HyCI is the hydrogenase 3 maturation endopeptidase, and the target here is the protein from Synergistota. Its binding site lies mostly on loops, with a hydrophobic patch beside a polar, acidic stretch and a neighboring helix. The binder is a 65-residue minibinder with two helices. All structures and binding effects described here are computational predictions, and none comes from experiment.

Target sequence: MRHTVLWCVGNPLLQDDGAGPALFTILEGAAPEQLRVVNCETTPENFIAPLTRAIRNDSVHLLIVDAAEMGLPGGAVRRMRLDEFAGVAFGTHGIPLPMLLAPLLQELEVTVLGIQPARRGFGDSLSPEVSLAVDTLAPLLLEGRWNEVKAYQENCSPR

Starting binder sequence: MIEKIRKRFKAFAKAFRKELLKLLQEFGDAGDEEKIEKVFRLDRVFEKFKFEFLEELEEEEEEEE

Structure prediction before any mutation:
């Protein structure tokens, strides 16, 4: 059976950039055995070694939740490939995720769930829009239904 | 035992981060970008410590089995 590792990425000190860590708080202790939830915060590089061990032991799918500047209304959630996320990454962590994960991509399927921020600045609370998005996403992830998240359309023309 | 230590450490880490937020708001109000950057650097040092501490607890938990 394939196992899913969920990386919750973001900065809990920067309002809506804390969506990933907020999602972790909801999922912690509730996740089924096939879903391993990881609170990466701003340093996902610290979790490469555990991820590498998981890949050696099982077939693994990596899900990443992070803020993404997609030009959408705040709280919008989209499912995207890692290369699509590279163009819309919002967070302030030091190493871009595509660079960090590159050595593993031959053995690892990666999906990113991007959450559009509504508010920016110092703060440890989510906007109402992003808080609702996190609350809506959590049960989907617990049920293994992340494929139902709307796909990101990079070339979605407004006109 | 390990679970109790984990729970208390997580509560401590959350409280400590609230103190860092207070500093960010203070330095942001003052327009002190240099101090803001230093707070974020120190927060990342704390994140590394937090990671190492929680990894050690996981190892201790496995050894109890």
């Amino acid at each position: 059976m394939r196992h899913t590792v969920l990386w919750c990425v973001g900065n809990p000190l920067l309002q809506d950039d804390g969506a990933g860590p907020a999602l972790f708080t909801i999922l912690e202790g509730a996740a089924p055995e096939q879903l391993r939830v990881v609170n990466c915060e701003t340093t996902p590089e610290n979790f490469i070694a555990p991820l590498t061990r998981a890949i050696r032991n099982d077939s693994v799918h990596l899900l990443i939740v992070d803020a993404a500047e997609m030009g959408l209304p705040g709280g919008a959630v989209r499912r995207m490939r890692l290369d699509e996320f590279a163009g819309v990454a919002f967070g302030t962590h030091g190493i871009p995720l595509p660079m960090l994960l590159a050595p593993l991509l031959q053995e690892l399927e990666v999906t990113v769930l991007g959450i559009q921020p509504a508010r920016r600045g110092f703060g440890d609370s989510l906007s109402p829009e992003v808080s609702l998005a996190v609350d809506t996403l959590a049960p989907l992830l617990l049920e293994g239904r992340w494929n139902e998240v709307k796909a990101y359309q990079e070339n979605c023309s407004p006109r | 035992m390990i679970e109790k230590i984990r729970k208390r450490f997580k509560a401590f880490a959350k409280a400590f981060r609230k103190e860092l937020l207070k500093l960010l708001q203070e330095f942001g109000d003052a327009g002190d970008e240099e101090k803001i950057e230093k707070v974020f650097r120190l927060d990342r040092v704390f994140e590394k410590f937090k990671f190492e501490f929680l990894e050690e607890l996981e190892e201790e938990e496995e050894e109890e089995e």

The target's hydrophobic patch consists of Leu13, Leu14 and Phe122, the polar stretch runs from Glu41 to Thr43, and the helix presents Asn46, Phe47, Pro50 and Arg53. Each candidate is made from, and compared with, the best design so far, called the working design.

## Candidate 1: position 28

Gly28→Ser is computed to be unfavorable and is not kept. In the binder's first helix, Gly28 only grazes the target's Phe122, whereas serine packs against it. The added contact does not explain the loss, although a polar hydroxyl may be a poor partner for the ring.

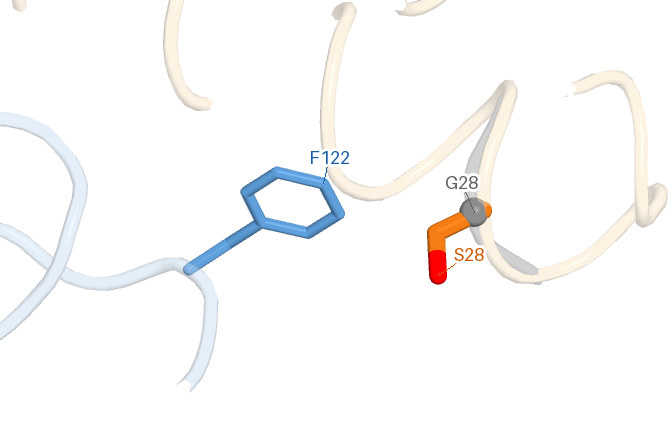
Gly28→Ser beside Phe122, with the old side chain in gray, the new one in orange and target residues in blue. Only one of the repeated predictions is pictured each time, with dashes for its possible hydrogen bonds; some don't hold up in repeat predictions, and the text doesn't count them.

## Candidate 2: positions 44 and 50

With Arg44→Glu and Lys50→Glu, predicted affinity falls sharply. In the working design, these second-helix residues respectively pack against the target's Thr43 and form a salt bridge with its Glu41. The candidate cannot be placed reliably on the target. Two new acids near Glu41 probably bring repulsion, though their separate effects are unknown.

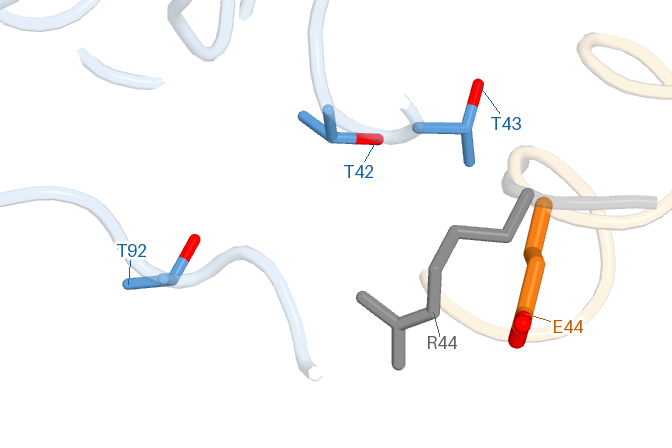
Arg44→Glu near target Thr42, Thr43 and Thr92, with the candidate overlaid on the earlier pose.

## Candidate 3: position 55

Glu55→Asp leaves predicted affinity essentially unchanged, so glutamate stays. Glu55, on the second helix, forms a salt bridge with the target's Arg53, while the shorter aspartate holds no lasting contact. This bridge therefore appears to contribute little.

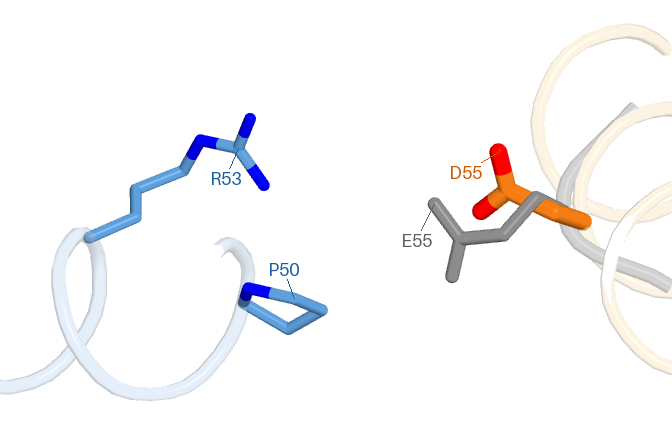
Glu55→Asp near target Pro50 and Arg53.

## Candidate 4: positions 40 and 44

The candidate carrying Phe40→Arg and Arg44→Leu is expected to be a much weaker binder, and no dependable pose emerges. Phe40, on the second helix, ordinarily rests against the target's Leu13, Leu14 and Phe122. Burying a charge there is a likely cause, but replacing Arg44 beside the target's Thr43 may also matter.

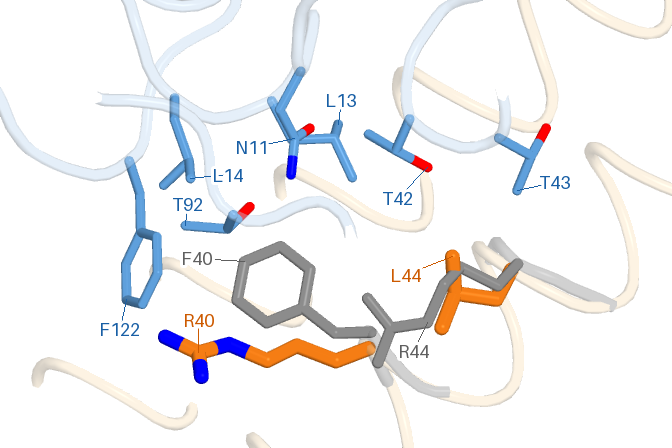
Phe40→Arg and Arg44→Leu, overlaid on the earlier pose, near target Leu13, Leu14, Thr43 and Phe122.

## Candidate 5: position 48

Lys48→Arg is predicted to stabilize the complex and enters the working design. From the second helix, lysine scarcely reaches the target's Asn46, but arginine hydrogen-bonds to it. The longer reach and additional donors of arginine plausibly account for the gain, since the charge is unchanged.

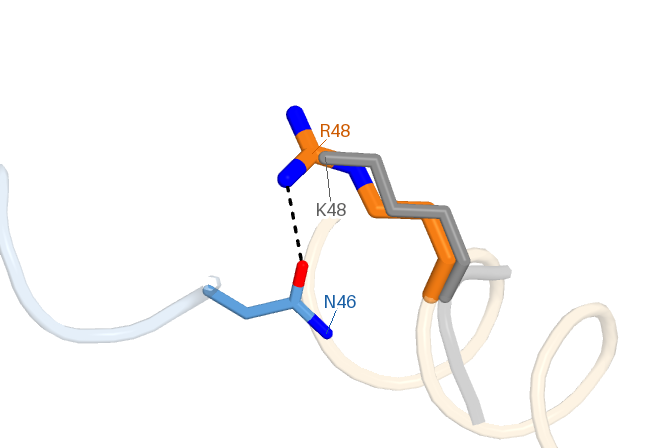
Lys48→Arg beside target Asn46.

## Candidate 6: position 47

Glu47→Gln is inferior by the score and is set aside. Glu47, on the second helix, sits near the like charge of the target's Glu41, yet hydrogen-bonds to both the side chains and the backbone of target Thr42 and Thr43. Glutamine here only brushes Glu41, Thr43 and Asn46. Losing the hydrogen bonds seems to outweigh any relief from repulsion.

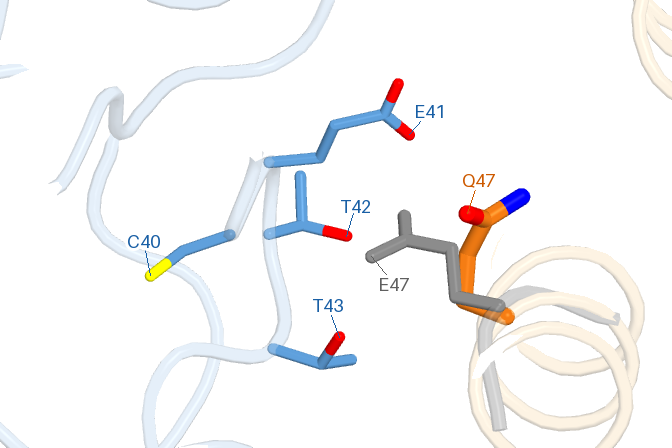
Glu47→Gln beside the target's Cys40 to Thr43 stretch.

## Candidate 7: position 21

Leu21→Glu is predicted to destabilize the complex severely. Leu21, on the first helix, packs against the target's Leu13, Phe122, Gly123 and Asp124, and with glutamate the binder's placement becomes uncertain. A carboxylate would probably be costly to bury here and would also be repelled by Asp124.

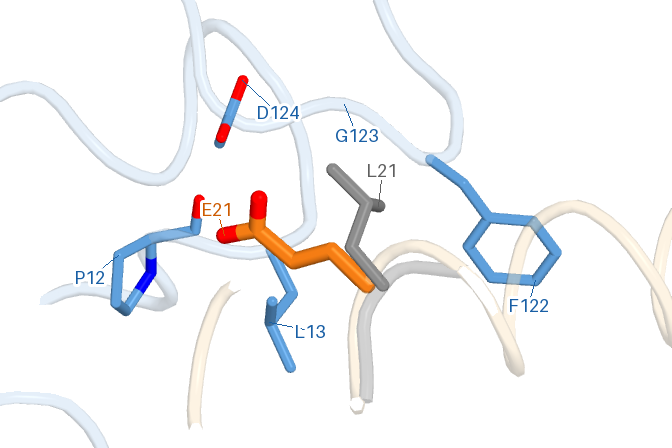
Leu21→Glu, overlaid on the earlier pose, among target Leu13, Phe122, Gly123 and Asp124.

## Candidate 8: positions 4 and 25

Predicted affinity rises with Lys4→Glu and Gln25→Tyr, and both first-helix substitutions are carried forward. Gln25 makes only glancing contact with the target's Phe122, whereas tyrosine packs against it and hydrogen-bonds to its backbone. Position 4 has no persistent target contact either way. Tyrosine is thus the likelier contributor, although it is not tested alone.

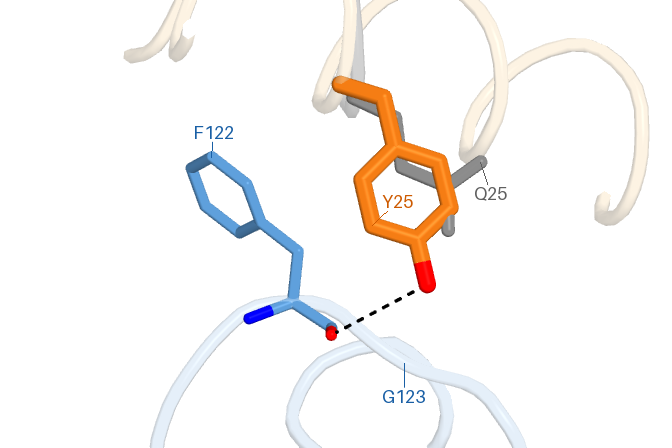
Gln25→Tyr beside target Phe122 and Gly123.

## Candidate 9: positions 47 and 65

Together, Glu47→Gln and Glu65→Gln are computed to be unfavorable. Gln47 again loses the hydrogen bonds to the target's threonines, and the binder's terminal residue 65 stays clear of the target. The binder's Arg44 gains a hydrogen bond to the target's Thr42 backbone and a salt bridge with its Glu45, while Leu21 loses contact with target Leu13. The gains apparently do not compensate, and the working design stands.

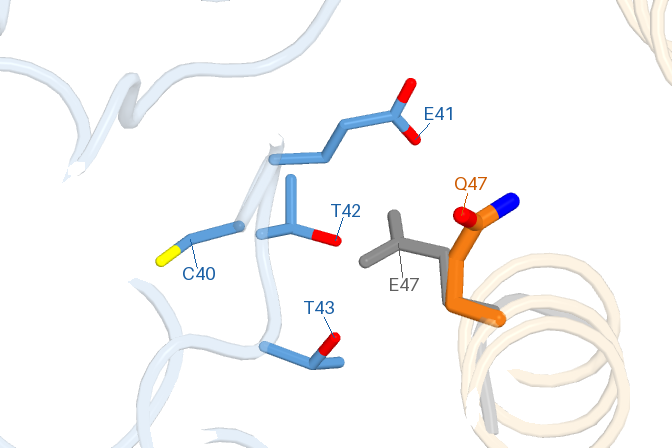
Glu47→Gln near target Glu41, Thr42 and Thr43.

## Candidate 10: positions 21, 28 and 47

The combination of Leu21→Phe, Gly28→Lys and Glu47→Thr is far inferior by the score and yields no trustworthy pose. Two larger side chains replace residues that border the target's Phe122, while threonine may be too short to reproduce Glu47's bonds to target Thr42 and Thr43. Crowding or lost hydrogen bonds could each be responsible.

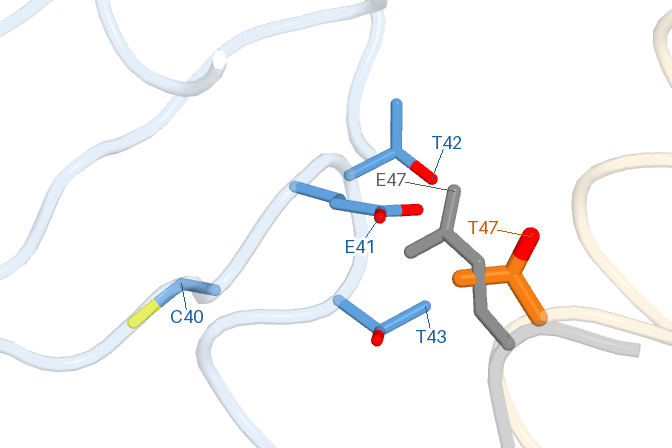
Glu47→Thr, overlaid on the earlier pose, beside target Cys40 to Thr43.

## Candidate 11: positions 17 and 40

Arg17→Lys with Phe40→Tyr is expected to give a weaker binder, and neither is retained. Lys17, on the first helix, preserves arginine's contact with the target's Leu13 and salt bridge with Glu41, but not its packing on Pro12. Tyr40 only skims the target's Asn11, Leu14 and Phe122, suggesting that its hydroxyl suits the patch poorly. The binder's Tyr25 and Glu47 also lose hydrogen bonds to the target backbone, and Glu47 no longer packs on Glu41.

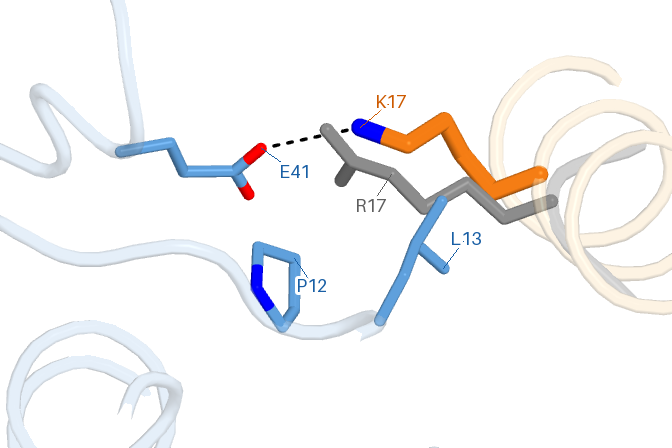
Arg17→Lys near target Pro12, Leu13 and Glu41.

## Candidate 12: position 47

When Glu47→Gln is made alone in the working design that now includes Tyr25, predicted affinity falls. As in candidate 6, light contacts replace the hydrogen bonds to the target's Thr42 and Thr43. The binder's Leu21 also slips off target Leu13, and glutamate stays.

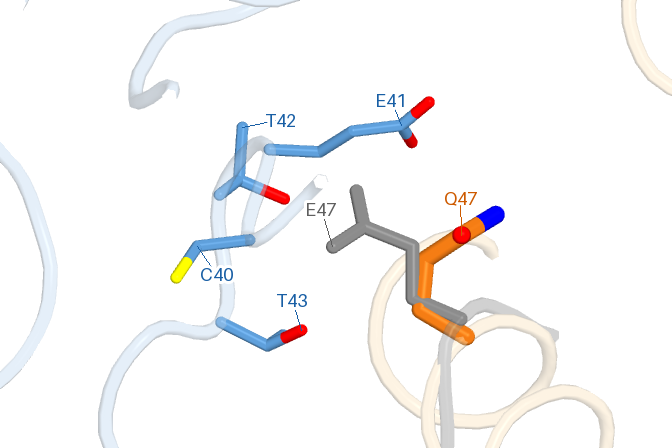
Glu47→Gln next to target Cys40, Glu41, Thr42 and Thr43.

## Candidate 13: positions 24 and 55

Leu24→Gly and Glu55→Arg are jointly predicted to destabilize the complex greatly, leaving the pose unresolved. Glycine removes a side chain that covers the target's Leu13 and Phe122, and it may weaken the first helix. Arg55 would face a like charge in the target's Arg53. Candidate 3 suggests that the Glu55 salt bridge is dispensable, but does not exclude harm from reversing the charge.

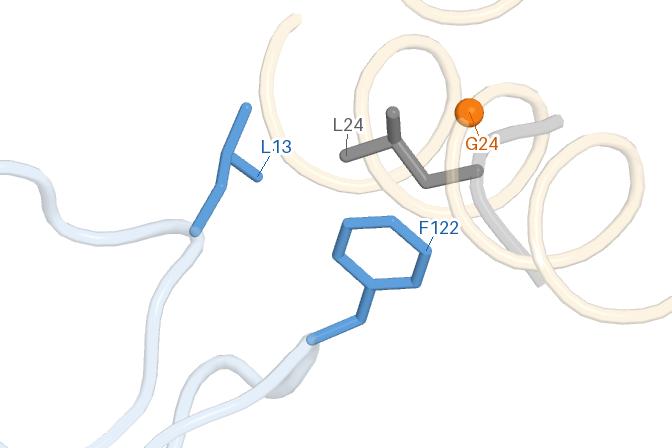
Leu24→Gly, overlaid on the earlier pose, beside target Leu13 and Phe122.

## Candidate 14: positions 17, 47 and 51

The triple substitution Arg17→His, Glu47→Ala and Phe51→Leu is inferior by the score. His17 keeps contact with the target's Leu13 but loses Pro12 and the Glu41 salt bridge, and Ala47 cannot make glutamate's hydrogen bonds. Leu51, on the second helix, packs on target Asn46 and Phe47 but no longer on Pro50. The binder's Leu21 and Tyr25 shed contacts too, so the decline cannot be assigned to one position.

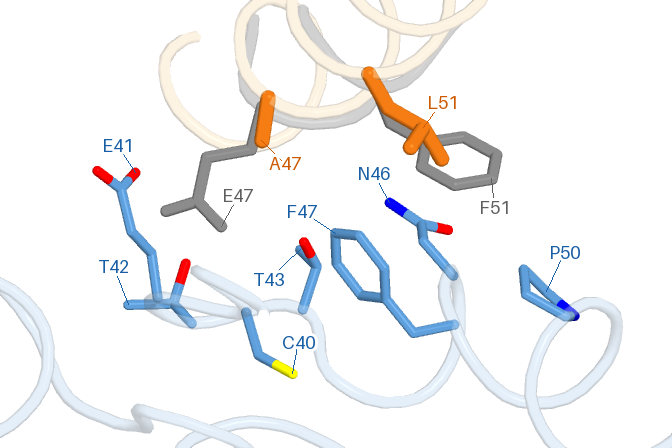
Glu47→Ala and Phe51→Leu near target Thr42, Thr43, Asn46, Phe47 and Pro50.

## Candidate 15: positions 17, 31 and 47

With Arg17→Lys, Gly31→Glu and Glu47→Gln, the candidate is expected to be a stronger binder and becomes the working design. This time Gln47 retains the side-chain and backbone hydrogen bonds to the target's Thr42 and Thr43, without placing a negative charge beside Glu41. Lys17 maintains the salt bridge to Glu41, though the binder's contacts from position 17 to Pro12 and from Leu21 to Leu13 lapse. Glu31, in the binder's loop, has no steady target contact.

Glutamine thus seems useful only when its hydrogen bonds survive. The smaller Lys17 may let it settle, or Glu31 may alter the loop between the helices, but no candidate separates these possibilities.

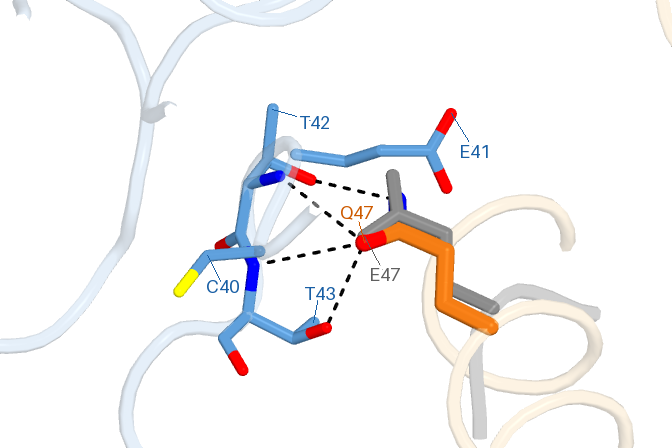
Glu47→Gln alongside target Glu41, Thr42 and Thr43.

## Candidate 16: position 65

Glu65→Gln is computed to be about neutral and is not adopted. Neither side chain engages the target from the binder's tail, consistent with this charge mattering little.

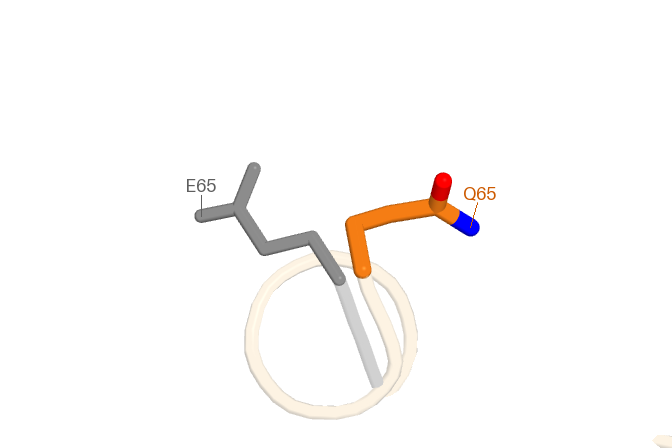
Glu65→Gln, with no target residue close enough to draw.

## Candidate 17: positions 37, 60 and 65

Glu37→Asp, Glu60→Leu and Glu65→Gln make little difference to the score. None of these second-helix and tail positions holds a target contact before or after, so the new leucine has no evident partner. The working design is unchanged.

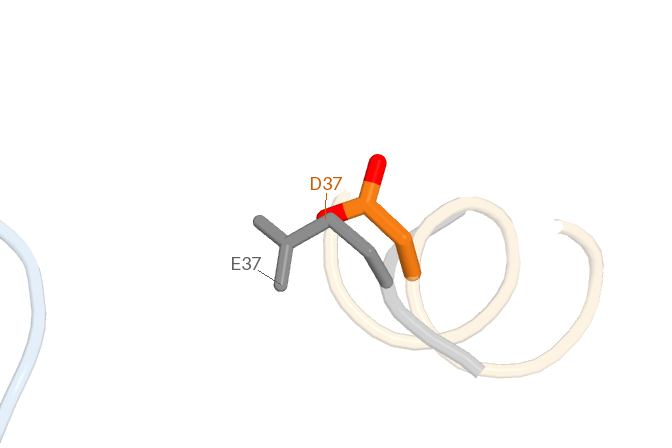
Glu37→Asp, with no target residue near enough to show.

## Candidate 18: positions 37, 38 and 65

Predicted affinity stays about level with Glu37→Asp, Lys38→Gln and Glu65→Gln, which are not kept. These binder positions also lack stable contact with the target, which probably explains their tolerance of conservative changes.

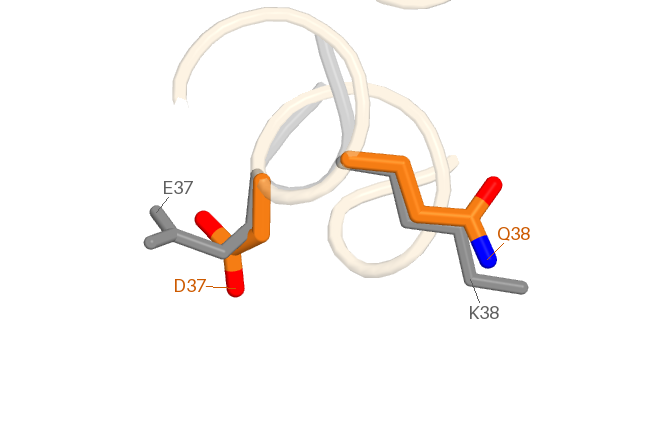
Glu37→Asp and Lys38→Gln, with no target residue within drawing range.

## The resulting design and the target's preferences

The best design overall is candidate 15, which carries Lys4→Glu, Arg17→Lys, Gln25→Tyr, Gly31→Glu, Glu47→Gln and Lys48→Arg. It is expected to be a much stronger binder than the starting design, and its interface is predicted with confidence.

Final binder sequence: MIEEIRKRFKAFAKAFKKELLKLLYEFGDAEDEEKIEKVFRLDRVFQRFKFEFLEELEEEEEEEE

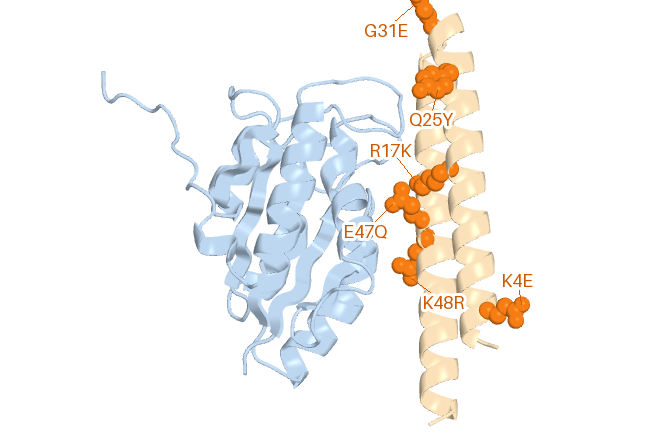
The final complex, with the target in pale blue, the binder in pale orange and side chains that differ from the start as orange spheres.

The predictions favor nonpolar cover for the target's Leu13, Leu14 and Phe122, supplied by the binder's Leu21, Leu24, Ile36 and Phe40. Tyr25 adds aromatic packing on Phe122, although its backbone hydrogen bond is absent from the final model. The binder's Phe51 covers a second patch at target Asn46, Phe47 and Pro50.

Around the target's Glu41, the predictions favor positive side chains at binder positions 17 and 50, with Arg44 resting on target Thr43 and Arg48 hydrogen-bonding to target Asn46. Position 47 needs a side chain that bonds to both target threonines: glutamate does so, and glutamine does so only in the company of Lys17 and Glu31. The binder's Lys10 and Lys18 pair with target Glu28 and Asp124, but their value is untested.

The predictions argue against an acid at binder position 21, serine at 28, and changes that break the hydrogen bonds at 47. Less certainly, because they come in combinations, they disfavor arginine or tyrosine at 40, glycine at 24, and acids at 44 and 50. Substitutions confined to positions 37, 38, 60 and 65, away from the interface, offer no predicted gain.